The target is a universal stress protein from Alicyclobacillus: MNTVILAVDGSKPSEKAAASAADLLKHYPEARLIVVYAVHPAAFAGGGPVPPSVFEILDQEAQKLWERTRKVLDGLEERATFRTLTGHPVQVICSLAEQEHADLIVMGSHGRSAIDRVILGSVSHGVLNRAARPVLVVR

The starting design is a 70-residue minibinder: MERRERFLERIERLFRIMREMVKFYYENWLRDRERIGLEEATERFVRNLRNGLRVFLKMLREEIEDYLAQ

In silico complex, binder last:
């Protein structure tokens, strides 16, 4: 196990996924972690133009999210790289996994939704359907 | 972080994004009306604002529902 991708979005399942990734790093001393936050600014505009100030807002959110994620990694953050990537989350996560030859993708079962009747969110479902790499979905 | 504080932070972010979008579309309208005429500039402004508002309201509803479901 050399390269692990952790997809985060600030949700509780995402935080649990980060904790699981940290535990994996403890058992695989050679492994590195890539923490990815997928941003989709065009989604806020519904197809219209997006000002630079919206990209700035989303970048500030990404920095706050990384700060929270680092706390969950608790001393393992030196083995982690934080990436903010623009695009549809499923495509971004799967493409990064292929580019980096990831041994594992770790992610939460659902995003910000708290609907208990939903076993998988749209992003985790899409990643499971499209990824050619092993996926660990954390509830 | 308390779920109330996280909720309020996310709501504030949504309003900030919407405010920047509306501001940007209005500034575009000011420039466009001089360049391409009032009618076409207004049509672009209204379309962009409608699309942005639809997404904003969808995201806001999702945040409210997530908070109430916890």

The site centres on a mostly nonpolar stretch of the target: F44 and A45, a glycine- and proline-rich loop running to P51, then V54 and I57 on a helix. Charged target residues, including E15, E61, R68 and R112, make up another part of the site. The binder meets this surface with two helices, the first supplying most of the contacts. All structures and binding changes here are computed, not measured.

## Step 1: E9R, E20R and N51L

On the binder's first helix, E9 grazes target R68 and E20 hydrogen-bonds to target S53. On the second, N51 rests against target G46. Together, the mutations are predicted to hurt binding badly.

No reliable complex emerges, so there are no new contacts to read. Losing the S53 bond may matter, but the effects can't be separated.

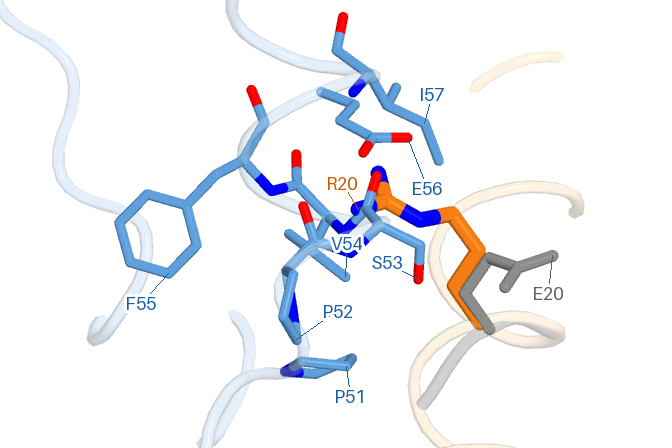
E20R overlaid on the earlier pose near target P51 through I57, with the old side chain gray, the new one orange and target residues blue. Only one of the repeated predictions is pictured each time, with dashes for its possible hydrogen bonds; some don't hold up in repeat predictions, and the text doesn't count them.

## Step 2: M21L

Binder M21, on the first helix, sits against target A45, P51 and V54. Relative to the starting design, predicted binding improves, and L21 is carried forward.

Leucine keeps A45 and V54 while letting go of P51, and elsewhere binder D66 meets target R112. A less flexible hydrophobic side chain may settle more easily into this patch.

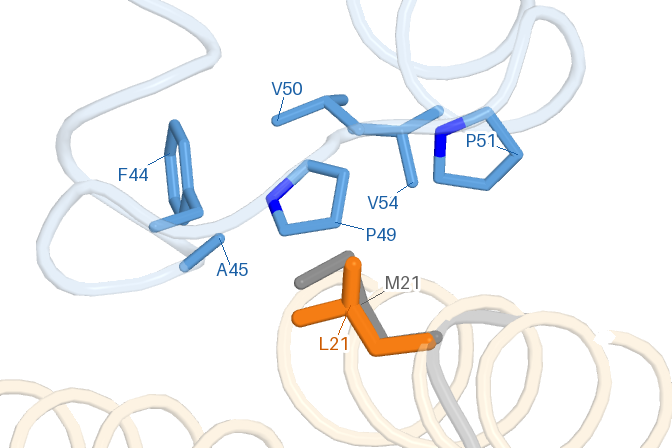
M21L among target F44, A45, P51 and V54.

## Step 3: R10D and M59H

Binder R10, on the first helix, only brushes target G10 and R112, while M59, on the second, leans on target F44. With both mutations, modelled association is favored over the best design so far, and both stay.

D10 forms a salt bridge with target R112, despite lying near the target's negative E61. H59 keeps the F44 contact and adds a hydrogen bond to the backbone of target A43. Either new interaction could account for the gain.

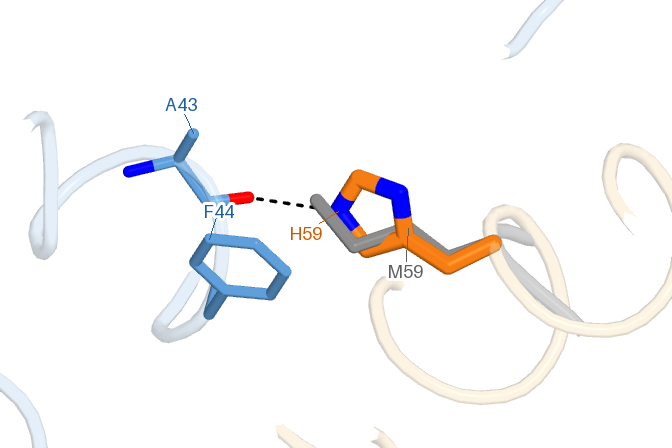
M59H beside target A43 and F44.

## Step 4: N28I, N51G and G52A

Binder N28 skims target P49, N51 lies against target G46, and G52 is just within reach of target F44 and A45. Predicted binding stays put, so the trio is set aside.

All three new residues make only glancing contact. Binder R6 picks up target R68 and binder Y25 picks up target G48, with no evident benefit.

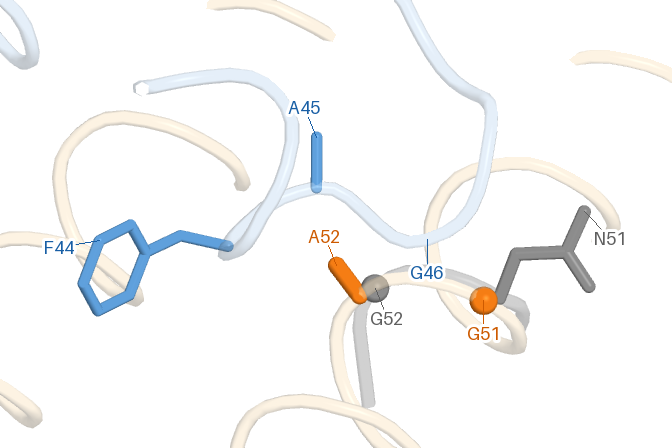
N51G and G52A near target F44, A45 and G46.

## Step 5: D10M

Binder D10 pairs with target R112 and sits close to target E61. The variant's predicted affinity decreases, and D10 stays.

Methionine hardly engages either residue. Removing the charge should relieve any repulsion from E61, so the result suggests that the salt bridge is worth more than that repulsion costs.

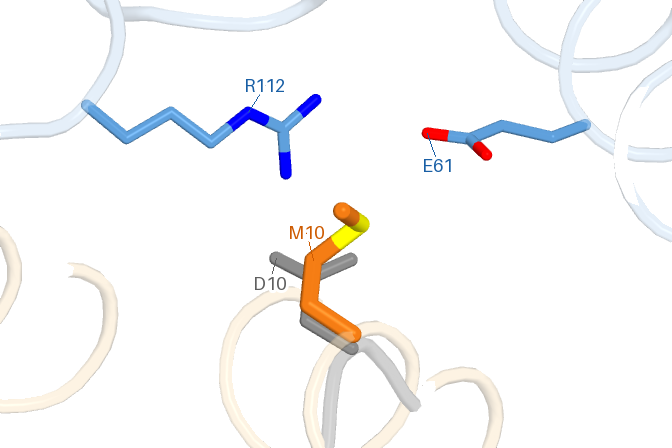
D10M with target E61 and R112.

## Step 6: N51G

Binder N51 rests on G46 in the target's loop. What happens to computed binding with glycine here is that it holds steady, and N51 remains for now.

G51 only grazes G46, so the asparagine's contact seems to contribute little.

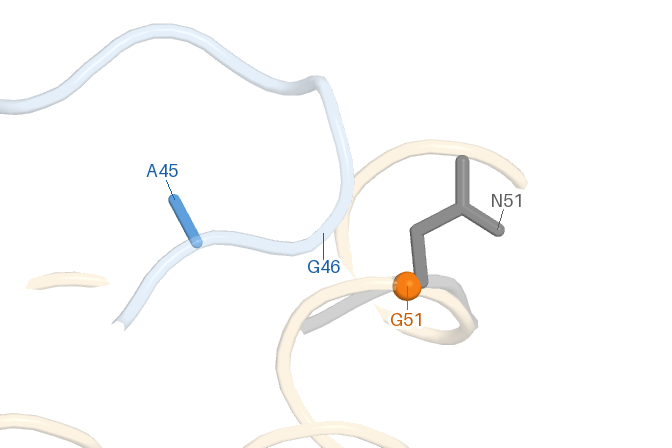
N51G next to target A45 and G46.

## Step 7: E43R

Let's talk about E43R, a charge reversal at a second-helix binder position with no lasting target contact. It doesn't change predicted binding and isn't kept.

Arginine finds no steady partner either, which probably explains why the charge makes no difference.

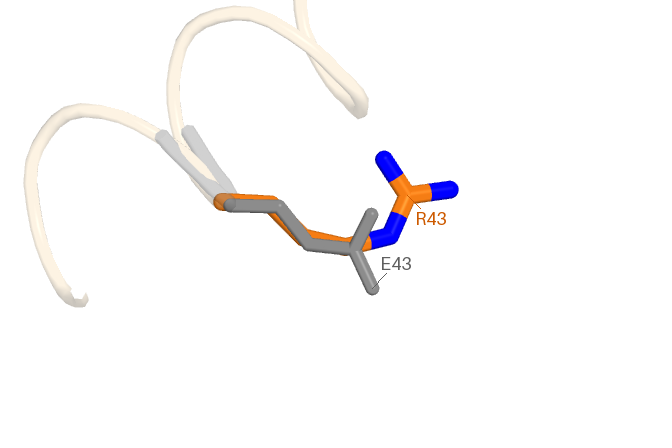
E43R, with no target residue close enough to draw.

## Step 8: E62G

Binder E62, on the second helix, lies against target S113. Relative to the best design so far, modelled binding is unchanged, and the mutation is left out.

Glycine has only faint contact with target R112 and S113. The glutamate's packing against this loop appears dispensable.

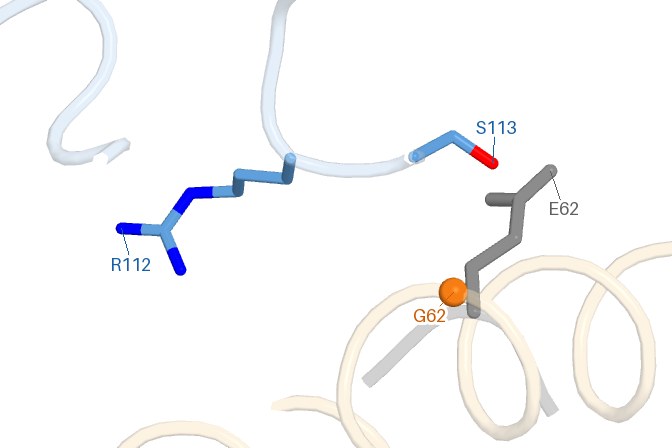
E62G near target R112 and S113.

## Step 9: R3A and N51G

R3, near the start of the binder, has no steady partner on the target, while N51 touches target G46. Predicted association is on par with the best design so far, which stays as it is.

A3 remains out of contact and G51 again just skims G46. Binder R6 comes near the target's similarly charged K12 without a visible net cost.

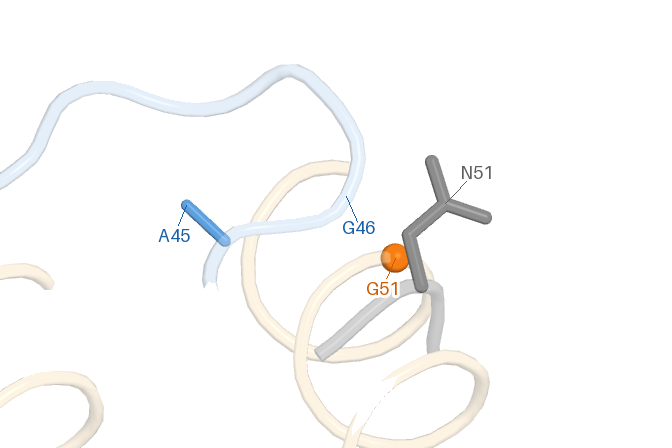
N51G alongside target A45 and G46.

## Step 10: D10R and G52A

Binder D10 holds the salt bridge to target R112, and G52 brushes target F44 and A45. Predicted binding goes down, so neither mutation is kept.

R10 gives up the bridge and sits near the target's positive R68, while binder F24 loses target V50. A52 touches as lightly as glycine does and is part of the neutral trio in step 4, making the charge reversal the likelier cause.

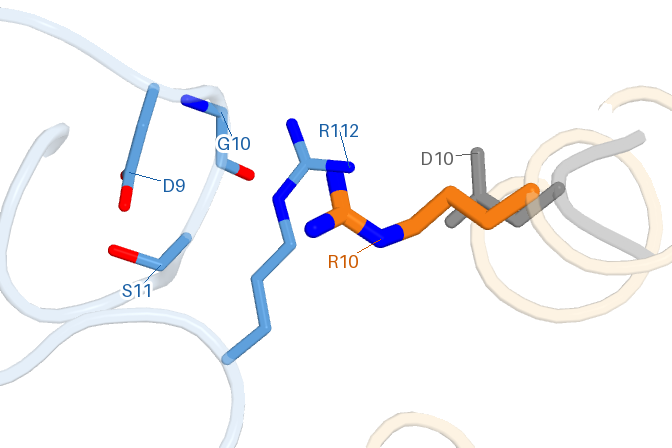
D10R near target D9, G10, S11 and R112.

## Step 11: N51G, E62G and D66Q

Along the binder's second helix, N51 contacts target G46, E62 contacts target S113, and D66 scarcely reaches target R112 and A114. Predicted affinity increases, and all three mutations join the best design so far.

Q66 now rests against target S11, both glycines make only light contact, and binder Y25 gains target G48. Each glycine is neutral alone, which points toward Q66, perhaps because of its longer reach. But D66Q isn't tested alone, and the gain may need the combination.

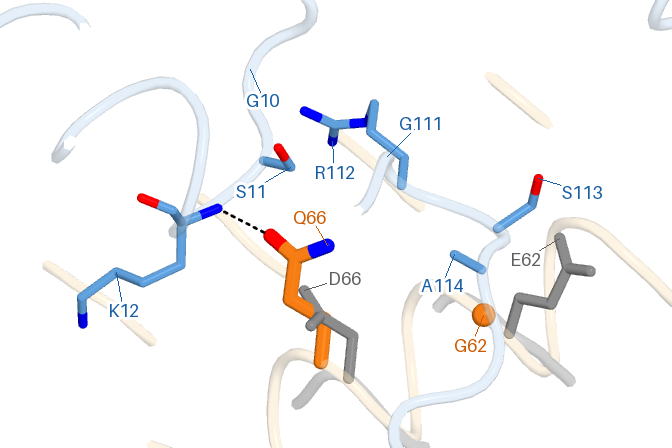
D66Q and E62G near target S11, R112, S113 and A114.

## Step 12: Y25V and Q66E

Binder Y25, on the first helix, lies along target G48 and P49 and hydrogen-bonds to the P49 backbone. Binder Q66 touches target S11. With both replaced, computed binding falls sharply, and the pair is dropped.

The variant can't be placed on the target with confidence. Valine lacks tyrosine's reach and hydroxyl, so a lost grip on the loop is plausible, though the new charge at position 66 may contribute.

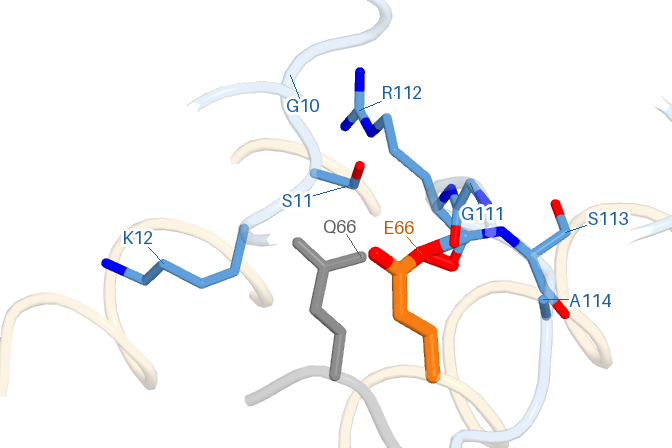
Q66E near target S11, K12 and R112.

## Step 13: D10R and L21F

This pair changes binder D10, the partner of target R112, and binder L21, which nestles against target A45 and V54. It is predicted to hurt binding severely and is discarded.

There is no dependable structure to inspect. Reversing a useful charge while enlarging a central side chain may disturb two parts of the interface at once.

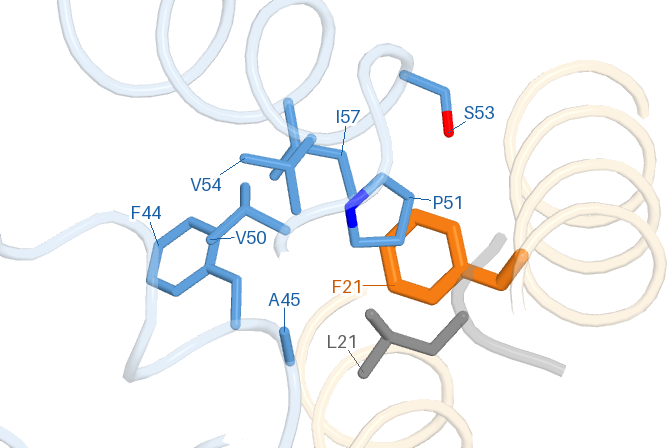
L21F among target F44, A45, V50, P51 and V54.

## Step 14: L21W, G51Y and R54L

Binder L21 contacts target A45 and V54, while G51 and R54 both skim target G46. Relative to the best design so far, predicted binding deteriorates greatly, and none of the three is kept.

The binding arrangement is uncertain. Large aromatic rings at positions 21 and 51 could crowd the target's loop, but no single mutation can take the blame.

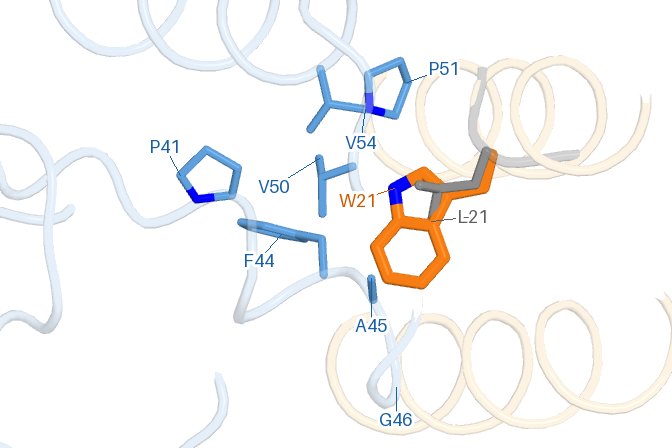
L21W overlaid on the earlier pose, with target F44, A45, V50, P51 and V54.

## Step 15: L21F

Here only binder L21 changes, at its seat against target A45 and V54. Modelled association is disfavored relative to the best design so far, so leucine stays.

Phenylalanine touches more of the target, adding F44, V50 and P51, and other contacts appear elsewhere. Yet binder R13 and R16 both lose target I57. The ring may be shifting the first helix, a reminder that extra contacts need not mean a better fit.

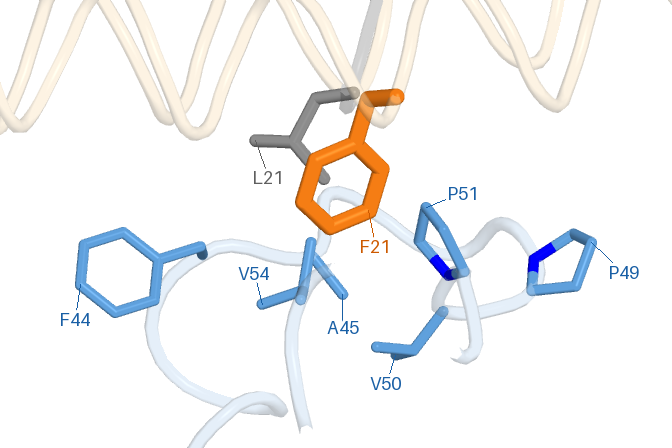
L21F with target F44, A45, P49, V50, P51 and V54.

## Step 16: R54I

Binder R54, on the second helix, makes marginal contact with target G46. Predicted binding stays level, and the mutation isn't adopted.

Isoleucine has no steady target contact, suggesting that this position does little for the interface.

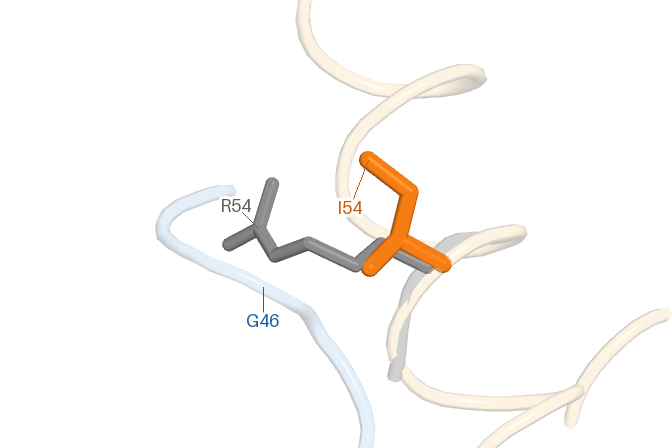
R54I near target G46.

## Step 17: L21A

This mutation trims binder L21, which touches target A45 and V54, to a methyl group. Predicted affinity decreases steeply, and L21 is retained.

No trustworthy pose results. Alanine probably leaves the hydrophobic patch underfilled. With methionine and phenylalanine also trailing leucine, both size and shape seem to count here.

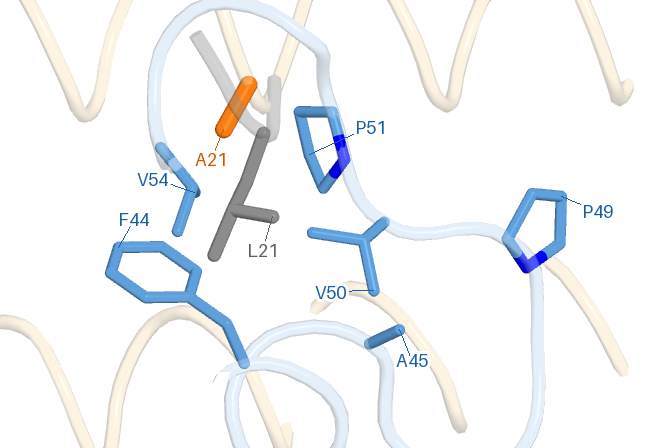
L21A facing target F44, A45, P51 and V54.

## Step 18: E20F

Binder E20 sits against target S53 and hydrogen-bonds to it. With phenylalanine in its place, computed binding goes far down, so E20 stays.

The new contacts can't be assigned reliably, but phenylalanine's side chain cannot make that hydrogen bond. This single mutation suggests that S53 needs a suitable polar partner, and it fits step 1, where arginine replaces the same hydrogen-bond acceptor.

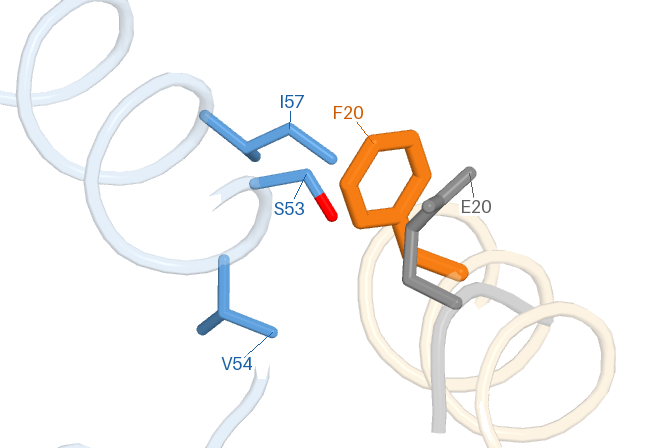
E20F beside target S53, V54 and I57.

## Step 19: R6I and Q66W

Binder R6, on the first helix, forms a salt bridge with target E15 and lies against target R68, while Q66 touches target S11. The pair is predicted to hurt binding and isn't kept.

I6 has no lasting target contact, and W66 trades S11 for target R112. The lost salt bridge, the lost S11 contact or both could be responsible.

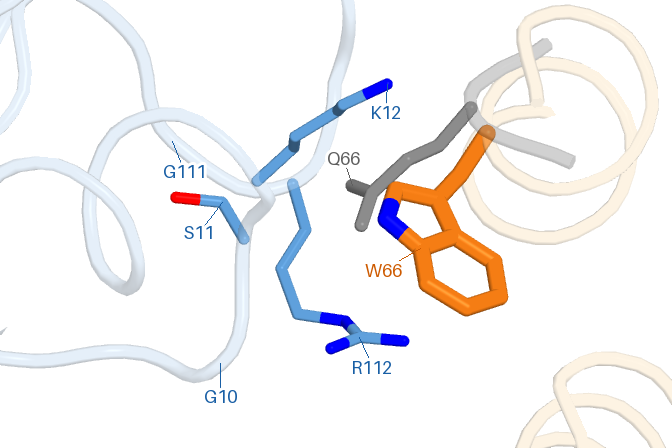
Q66W near target S11, K12 and R112.

## What this target wants

The best design overall comes from step 11. It carries R10D, M21L, N51G, M59H, E62G and D66Q, has a confidently modelled interface, and is predicted to bind far better than the start.

Its sequence is: MERRERFLEDIERLFRIMRELVKFYYENWLRDRERIGLEEATERFVRNLRGGLRVFLKHLRGEIEQYLAQ

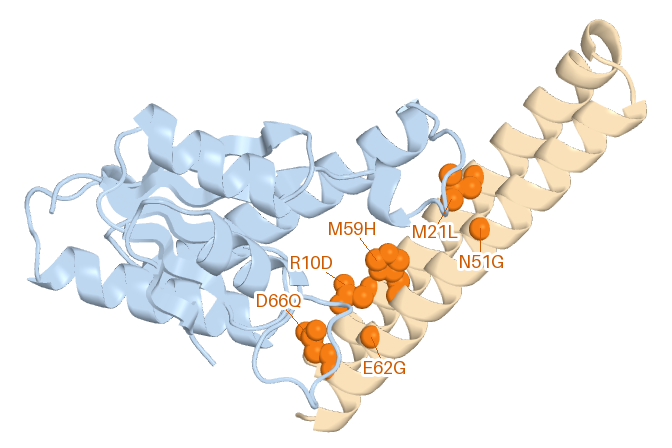
The final complex, with the target pale blue, the binder pale orange and side chains that differ from the start as orange spheres.

The predictions favor a hydrophobic centre on the binder, with L14, I17, L21 and V55 covering target F44, A45, V54 and I57. Leucine is the best of the residues tried at position 21. Beside it, the binder's aromatic F24 and Y25 line the target loop from G48 to P51.

Around that centre, they favor matched polar partners. The clearest cases are binder E20, hydrogen-bonded to target S53, and binder D10, paired with target R112. The model also shows salt bridges from binder R6, R13 and E63 to target E15, E61 and R112 respectively. Binder Y25 and H59 bond to the target's backbone and Q66 touches target S11, though none of these further contacts is tested on its own.

Binder positions 3, 43, 51, 54 and 62 each accept a substitution with little predicted effect. What the predictions argue against is alanine or a bulky ring at 21, a hydrophobic or positive side chain at 10, and giving up the hydrogen-bond acceptor at 20. With less certainty, they also discourage replacing Y25 or R6 with a smaller nonpolar residue.